# Fitting a minibinder to the loops of a bacterial isomerase

A proline with arginines close by on either side sets a rigid, nonpolar ring amid positive charge. It lies in a loop of bacterial N-(5'-phosphoribosyl)anthranilate isomerase, an enzyme of tryptophan biosynthesis and the target of this 78-residue helical minibinder.

Target sequence: MIVKICGITNIDDAMAAVDSGADMLGFVFARSPRRVGPQTAREVIRNLPPGVDKVGVFVDEQIEHVREIADLCSLNYVQLHGLETPEYARELSVPFIKAFRLKDESVLEQIEAFGADKFLIDSYDPNLSGGTGKTADFRLAARAAELGDAILAGGLNPENVAEAILKVKPYGVDVSSGVELRPGRKDHEKVKTFIAEAKSCHPS

Starting binder sequence: SEEEYAEAYADALFDMMEWLAFFFKNNQDAADHIGDFEEFLEDKYGGDDEDSEELVAQILAIYEEIAEAAAEYRAENQ

Folding the sequences together gives this model.
Amino acid sequence: MIVKICGITNIDDAMAAVDSGADMLGFVFARSPRRVGPQTAREVIRNLPPGVDKVGVFVDEQIEHVREIADLCSLNYVQLHGLETPEYARELSVPFIKAFRLKDESVLEQIEAFGADKFLIDSYDPNLSGGTGKTADFRLAARAAELGDAILAGGLNPENVAEAILKVKPYGVDVSSGVELRPGRKDHEKVKTFIAEAKSCHPS
Amino acid sequence: SEEEYAEAYADALFDMMEWLAFFFKNNQDAADHIGDFEEFLEDKYGGDDEDSEELVAQILAIYEEIAEAAAEYRAENQ
């Protein structure tokens, strides 16, 4: 199971995630209390051991700016979390993960039309504004996970990640607020437990 | 500029709402985290000028008011 820890803002949290077995770290370059400056992200990344993928998160950003940050920070992937088009993605020239909001069955057609091999399913409940997060409809998420290398995101935490993996059978899982002490600061015990729960799952 | 101040204010309001929602989701009292939020505001929006000081003070005051009201609601419904 691939595990991504998103919203990394500092070296201590980054190292705790890596030491616990994280496969990917996410750095947010869009509006968020977890937003990090490109130079800060670069310094964190420079101090990481090899073997963890670095992912930059962008929302409807200019291609040239995305390329500059990806080069500056030596990102392995850019995560496109806005309304970016297939044309945008083709021009980007950087490995990418396209995020899709898991709102209804139309998401399946959107994923297929986009043609991305690796993508993120953001389980957002529009009736729960304010970031209280709720796990997605697992049936719809499971159908999306059949379309490629799906990373399941949104509302995951140490208590629910095992069930989510067993029901959705994703390529990976992503967590941000579900393992935090407060926005932008990770609870290292929750990070450790989340990764342990995710990696101990044995899908049939 | 006034546009830069307005954008910073909008960003700080967005961050405040995310902080409040975070503690609500986790069944924690946002009032217990006023000091942490103040530190966050100073780190991200702080500066030597009066506009930065005013921005931080205004957003912190709004946070405190909402957090204290939420704490009273939780106490009455236990």
């Amino acid at each position: 199971m691939i595990v991504k820890i998103c919203g990394i803002t500092n070296i201590d949290d980054a190292m705790a995630a890596v030491d616990s077995g994280a496969d990917m770290l996410g750095f947010v370059f869009a509006r968020s209390p977890r937003r990090v400056g490109p130079q800060t992200a670069r310094e964190v990344i420079r101090n990481l051991p090899p073997g963890v993928d670095k992912v930059g998160v962008f929302v409807d950003e200019q291609i040239e700016h995305v390329r500059e940050i990806a080069d500056l920070c030596s990102l392995n992937y850019v995560q496109l979390h806005g309304l970016e088009t297939p044309e945008y993605a083709r021009e980007l020239s950087v490995p990418f993960i396209k995020a899709f909001r898991l709102k209804d069955e139309s998401v399946l057609e959107q994923i297929e039309a986009f043609g991305a091999d690796k993508f993120l399913i953001d389980s957002y409940d529009p009736n729960l504004s304010g970031g209280t997060g709720k796990t997605a409809d697992f049936r719809l998420a499971a159908r999306a996970a059949e379309l490629g290398d799906a990373i399941l995101a949104g509302g995951l935490n140490p208590e629910n990640v095992a069930e989510a993996i067993l029901k959705v059978k994703p390529y990976g899982v992503d967590v941000s607020s579900g393992v935090e002490l407060r926005p932008g600061r990770k609870d290292h015990e929750k990070v450790k437990t989340f990764i342990a729960e995710a990696k101990s799952c044995h899908p049939s | 500029s006034e546009e830069e101040y307005a954008e910073a204010y909008a960003d700080a309001l967005f961050d405040m709402m995310e902080w409040l929602a975070f503690f609500f989701k986790n069944n924690q009292d946002a009032a217990d985290h006023i000091g942490d939020f103040e530190e966050f505001l100073e780190d991200k929006y702080g500066g030597d000028d009066e506009d930065s000081e005013e921005l931080v003070a205004q957003i912190l005051a709004i946070y405190e008011e909402i957090a204290e009201a939420a704490a009273e609601y939780r106490a009455e419904n236990q």

All structures and binding changes described here come from computation, with no laboratory measurement. Every substitution is made in the binder, and each variant is compared with the baseline, the best design so far.

## 1. Position 28

Gln28, in a binder loop, only grazes target Leu181. What does changing glutamine 28 to isoleucine do?

Predicted binding stays about the same, and the baseline stands. Ile28 makes no lasting target contact, so a nonpolar side chain apparently finds little to use at this edge.

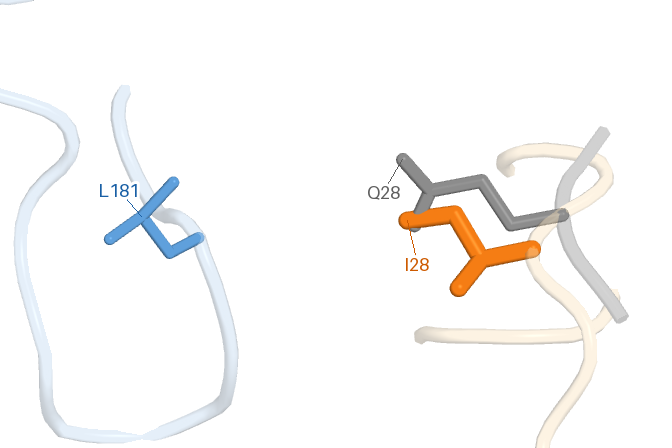
Glutamine 28 to isoleucine near target Leu181, with the old side chain gray, the new one orange and target residues blue. Each close-up shows one of several predicted models, with close polar atoms joined by dashes; the text follows the consensus of the predictions, so the two can differ.

## 2. Position 21

Ala21, on helix 1, has no steady contact with the target. How does alanine 21 to lysine fare?

The variant is expected to bind about as well as the baseline and is not kept. Despite its length and charge, Lys21 also finds no regular partner.

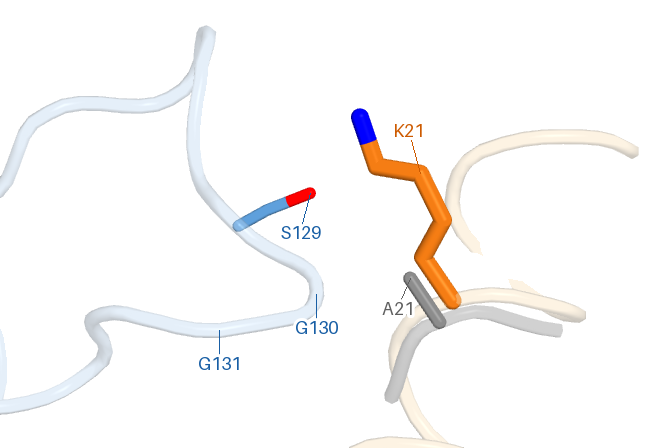
Alanine 21 to lysine, with target Ser129, Gly130 and Gly131.

## 3. Positions 14, 18 and 23

On helix 1, Phe14 rests against target Arg31 and Ser32, Glu18 against Pro33, and Phe23 against Arg182. What follows from phenylalanine 14 to tyrosine, glutamate 18 to asparagine and phenylalanine 23 to leucine together?

The combination is predicted to diminish binding sharply and is discarded. The variant cannot be placed reliably on the target, so its contacts are unknown and no single substitution can be blamed.

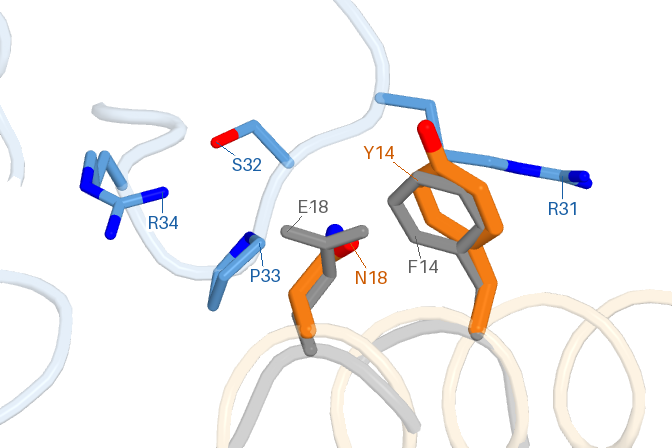
Glutamate 18 to asparagine and phenylalanine 14 to tyrosine, overlaid on the baseline pose with target Arg31, Ser32, Pro33 and Arg34.

## 4. Position 40

Phe40, on helix 2, lies against target Pro33. What is the effect of phenylalanine 40 to leucine?

This variant is expected to be a much weaker binder, so Phe40 stays. Leu40 loses steady contact with the target. Aromatic faces pair well with proline rings, and the smaller leucine probably lacks the reach and flat surface to do the same.

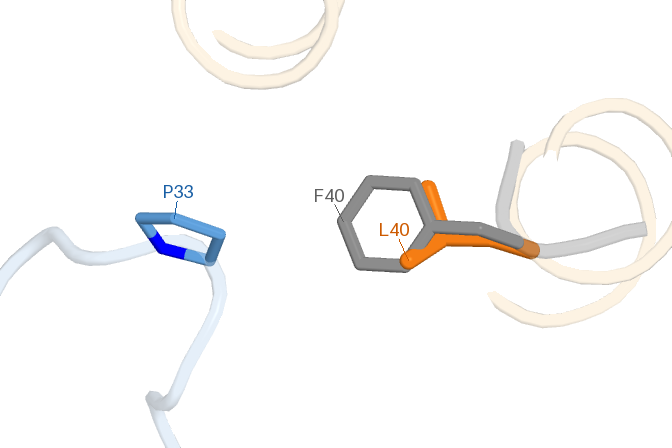
Phenylalanine 40 to leucine beside target Pro33.

## 5. Positions 21, 36 and 40

Ala21 has no regular partner, while on helix 2 Asp36 leans on target Arg182 and Phe40 on Pro33. How does the binder respond to alanine 21 to tyrosine, aspartate 36 to tryptophan and phenylalanine 40 to tryptophan?

The trio is predicted to diminish binding greatly and is dropped. No dependable binding arrangement emerges. Three larger side chains may crowd the interface, but their effects cannot be separated.

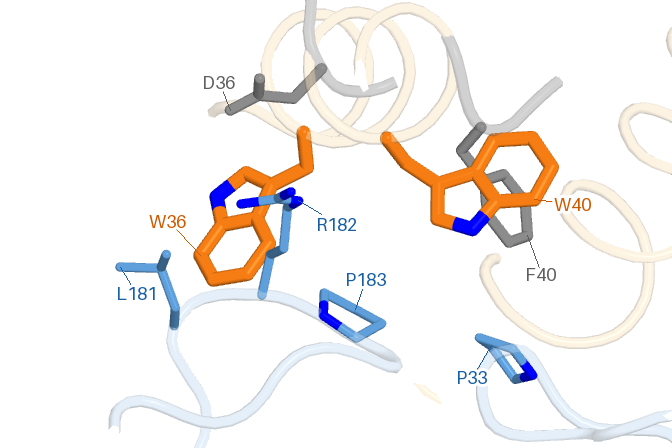
Phenylalanine 40 to tryptophan and aspartate 36 to tryptophan, with target Pro33, Leu181, Arg182 and Pro183.

## 6. Position 11

Asp11, on helix 1, forms a salt bridge with target Arg31. What happens with aspartate 11 to valine?

A weaker binder is expected, and Asp11 is retained. Val11 only brushes Arg31, and the binder's Phe14 loses its contact with that arginine too. Glu18 gains a salt bridge to target Arg34, which apparently cannot make up for the lost charge pairing and packing.

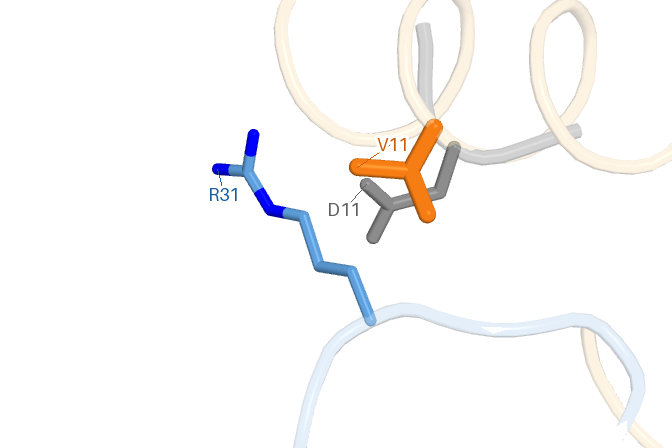
Aspartate 11 to valine beside target Arg31.

## 7. Position 10

Ala10, on helix 1, makes only slight contact with target Arg31. What comes of alanine 10 to serine?

The substitution is predicted to boost binding, and this variant becomes the baseline. Ser10 forms a hydrogen bond to Arg31. Its hydroxyl adds little bulk and likely gives the arginine a second polar partner alongside the binder's Asp11.

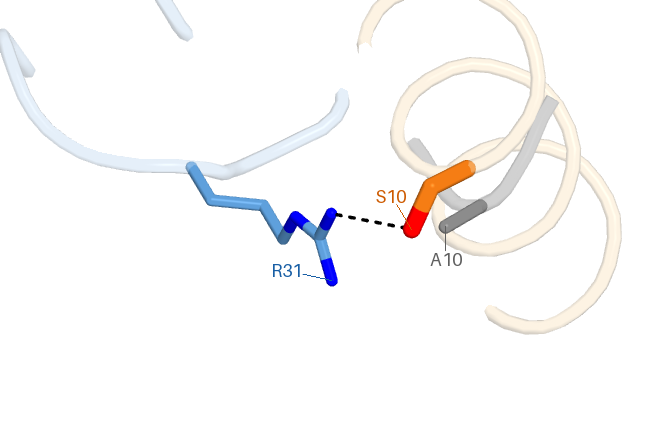
Alanine 10 to serine beside target Arg31.

## 8. Positions 11, 15 and 22

Asp11 pairs with target Arg31, Asp15 touches Pro33, and Phe22 nestles against Ser177, Glu180, Leu181, Arg182 and Pro183. What results from aspartate 11 to glutamine, aspartate 15 to arginine and phenylalanine 22 to tryptophan?

The variant is expected to be a far weaker binder and is set aside. Its position on the target is uncertain. Removing two negative charges and adding a positive one may suit this arginine-rich site poorly, though the larger ring could also matter.

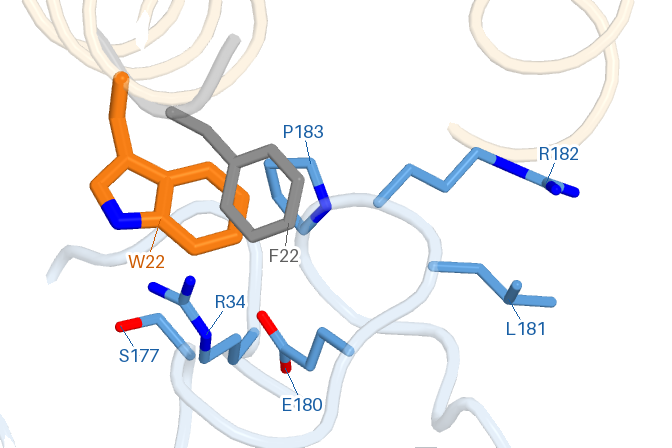
Phenylalanine 22 to tryptophan, overlaid on the baseline pose with target Arg34, Ser177, Glu180, Leu181, Arg182 and Pro183.

## 9. Positions 15, 23 and 40

Asp15 and Phe40 both meet target Pro33, and Phe23 meets Arg182. What about aspartate 15 to glutamine, phenylalanine 23 to threonine and phenylalanine 40 to isoleucine?

Together they are predicted to diminish binding severely, and none is kept. The modelled complex is too uncertain to show contacts. Losing the ring at position 40 is a plausible contributor, given the leucine result, but is not isolated here.

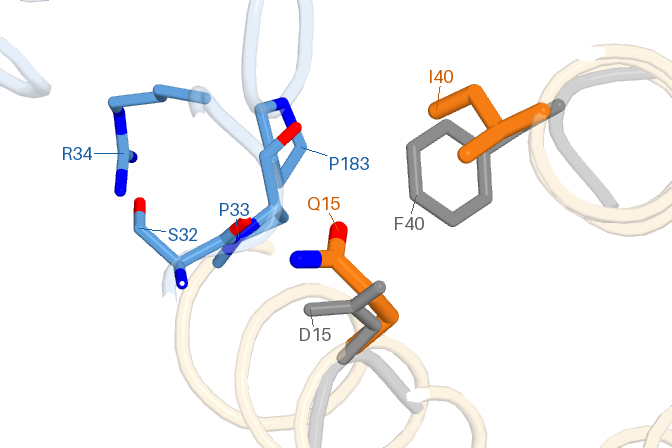
Aspartate 15 to glutamine and phenylalanine 40 to isoleucine, overlaid on the baseline pose with target Ser32, Pro33, Arg34 and Pro183.

## 10. Positions 15, 18 and 36

Asp15 and Glu18 sit against target Pro33, and Asp36 against Arg182. Where do aspartate 15 to valine, glutamate 18 to lysine and aspartate 36 to methionine lead?

The result is expected to be a much weaker binder, leaving the baseline in place. No trustworthy placement is found. The shift toward positive charge may be unfavorable near the target's arginines, although packing could suffer as well.

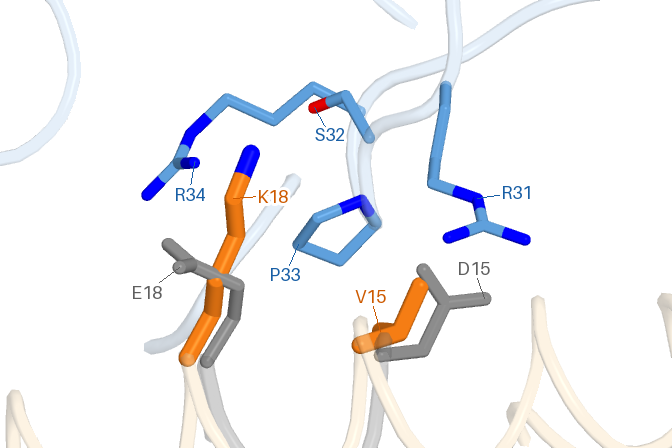
Glutamate 18 to lysine and aspartate 15 to valine, overlaid on the baseline pose with target Arg31, Ser32, Pro33 and Arg34.

## 11. Positions 20, 27 and 44

Leu20 on helix 1 and Asn27 in a loop have no steady target contact, while Lys44 on helix 2 hydrogen-bonds to the backbone of target Ser32. How do leucine 20 to valine, asparagine 27 to glycine and lysine 44 to arginine perform?

This variant is expected to be a stronger binder, and all three substitutions join Ser10 in the new baseline. Val20 and Gly27 still have no regular partners. Arg44 hydrogen-bonds to the backbone of target Ser32, Pro33 and Arg35, and also lies against Arg35. Its branched tip can reach several backbone oxygens, a plausible explanation, though it is not tested alone.

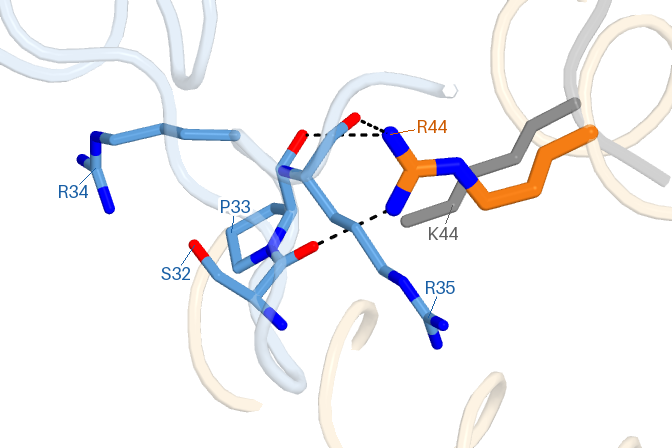
Lysine 44 to arginine, with target Ser32, Pro33, Arg34 and Arg35.

## 12. Position 14

Phe14 covers target Arg31 and Ser32. What does phenylalanine 14 to arginine bring?

The substitution is predicted to diminish binding and is not adopted. Arg14 puts positive charge near target Arg31, and the binder's Ser10 loses its hydrogen bond there. Repulsion and lost aromatic packing probably outweigh the new packing of Asp11 against Arg31 and a salt bridge from Glu18 to target Arg34.

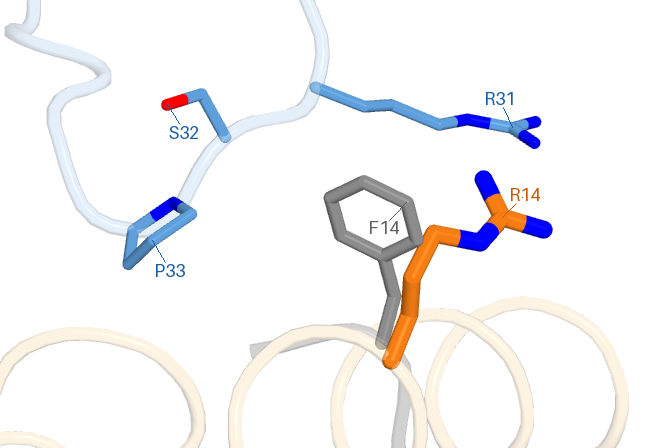
Phenylalanine 14 to arginine, with target Arg31, Ser32 and Pro33.

## 13. Positions 18, 22 and 44

Glu18 touches target Pro33, Phe22 fits against Ser177 and Glu180 through Pro183, and Arg44 bonds to the backbone of Ser32, Pro33 and Arg35. What is the outcome of glutamate 18 to tyrosine, phenylalanine 22 to tryptophan and arginine 44 to tyrosine?

A far weaker binder is expected, so the baseline holds. Tyr18 keeps the Pro33 contact and hydrogen-bonds to target Arg34. Trp22 loses Ser177 and Glu180, and Tyr44 retains only Arg35, through packing and a hydrogen bond.

Elsewhere, the binder's Asp15 trades Pro33 for a salt bridge with Arg35, Tyr45 hydrogen-bonds to Arg35, and Phe23 reaches Pro183. Ser10 lets go of target Arg31, and Trp19 of Arg182. The substitutions seem to shift the whole fit, with new contacts failing to repay the losses.

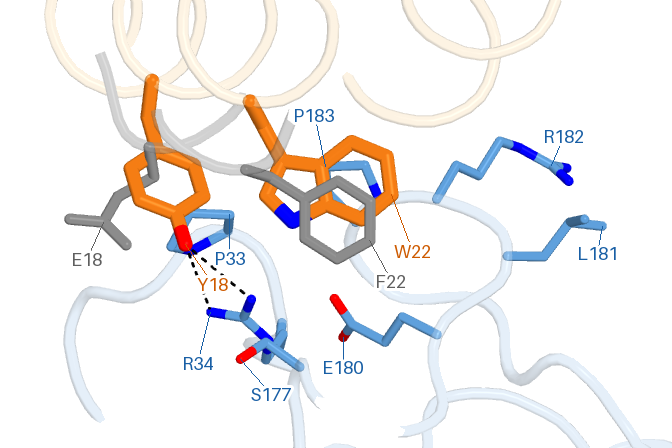
Phenylalanine 22 to tryptophan and glutamate 18 to tyrosine, with target Pro33, Arg34, Ser177 and Glu180 through Pro183.

## 14. Position 7

Glu7, on helix 1, has no consistent target partner. What does glutamate 7 to lysine do?

Predicted binding is essentially unchanged, and Glu7 stays. Lys7 has no steady partner either, which likely explains the tolerance. The binder's Arg44 now sits near the like charge of target Arg35, at no evident cost.

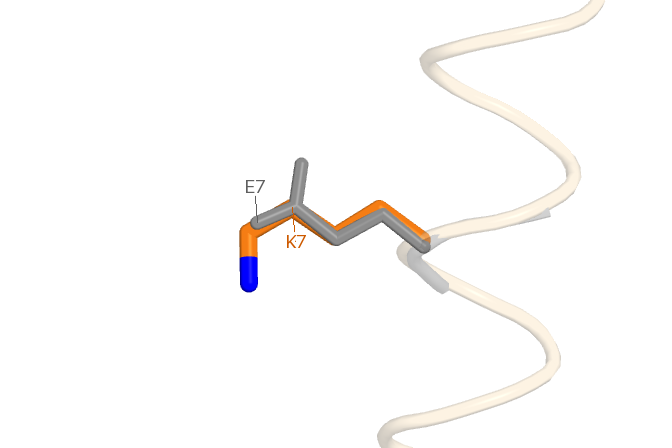
Glutamate 7 to lysine, with no target residue close enough to draw.

## 15. Positions 7, 21 and 47

Glu7, Ala21 and the loop residue Gly47 all lack steady target contacts. What follows from glutamate 7 to lysine, alanine 21 to lysine and glycine 47 to lysine?

The variant is expected to bind much like the baseline and does not replace it. Lys21 and Lys47 find no regular partners, while Lys7 and Arg44 lie near the positive charge of target Arg35. Added charge seems tolerable at these peripheral positions.

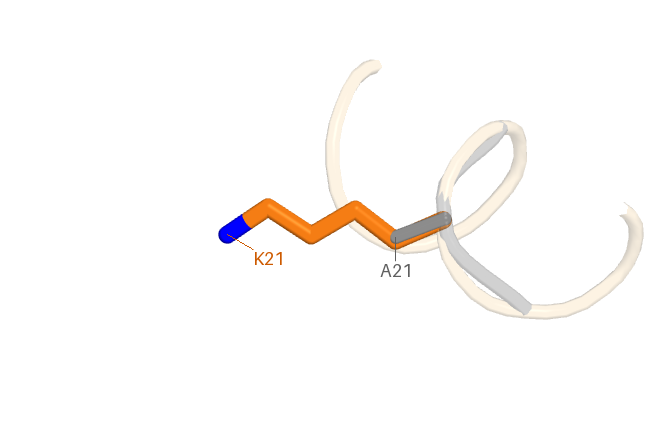
Alanine 21 to lysine, with no target residue close enough to draw.

## 16. Position 36

Asp36 rests against target Arg182. How does aspartate 36 to glutamate compare?

No real change in binding is predicted, and Asp36 remains. Glu36 keeps the negative charge but only skims Arg182, suggesting that close packing here is dispensable.

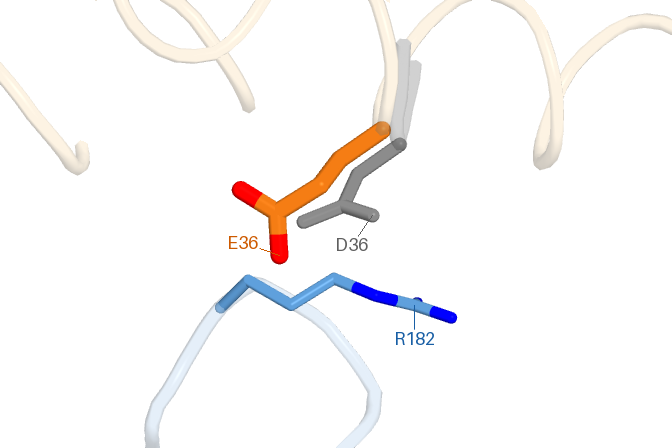
Aspartate 36 to glutamate beside target Arg182.

## What this target wants from a binder

The best design is variant 11, which is expected to be a stronger binder than the start and has a confidently modelled interface. It carries alanine 10 to serine, leucine 20 to valine, asparagine 27 to glycine and lysine 44 to arginine.

Final binder sequence: SEEEYAEAYSDALFDMMEWVAFFFKNGQDAADHIGDFEEFLEDRYGGDDEDSEELVAQILAIYEEIAEAAAEYRAENQ

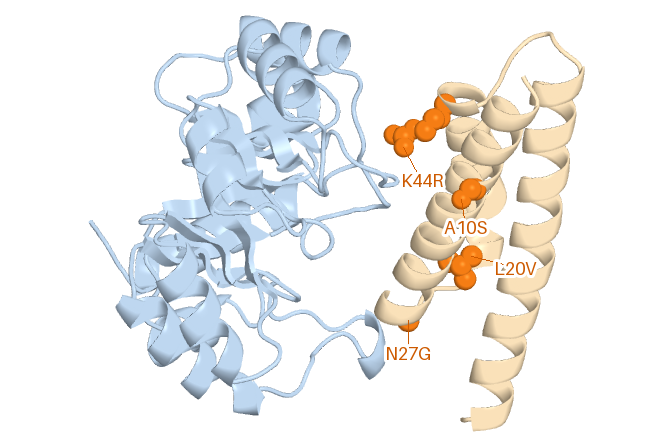
The final complex, with the target pale blue, the binder pale orange and side chains that differ from the start as orange spheres.

Around target Arg31, the predictions favor a small hydroxyl at binder position 10, an acid at 11 and a phenylalanine at 14. At target Pro33 they favor the ring of Phe40, accompanied by Asp15 and Glu18. Arg44 bonds to the same loop's backbone, though its predicted benefit is seen only together with Val20 and Gly27.

The target loop containing Arg182 is met by the binder's Trp19, Phe22, Phe23 and an acid at position 36. Support for those aromatics is less direct, since Trp19 is never varied and the other two change only in combinations.

The predictions argue against removing the acid at 11, placing positive charge at 14, shrinking the ring at 40 or replacing several contacting residues at once. The substitutions tried at peripheral positions 7, 28 and 47, like lysine at 21, make little predicted difference.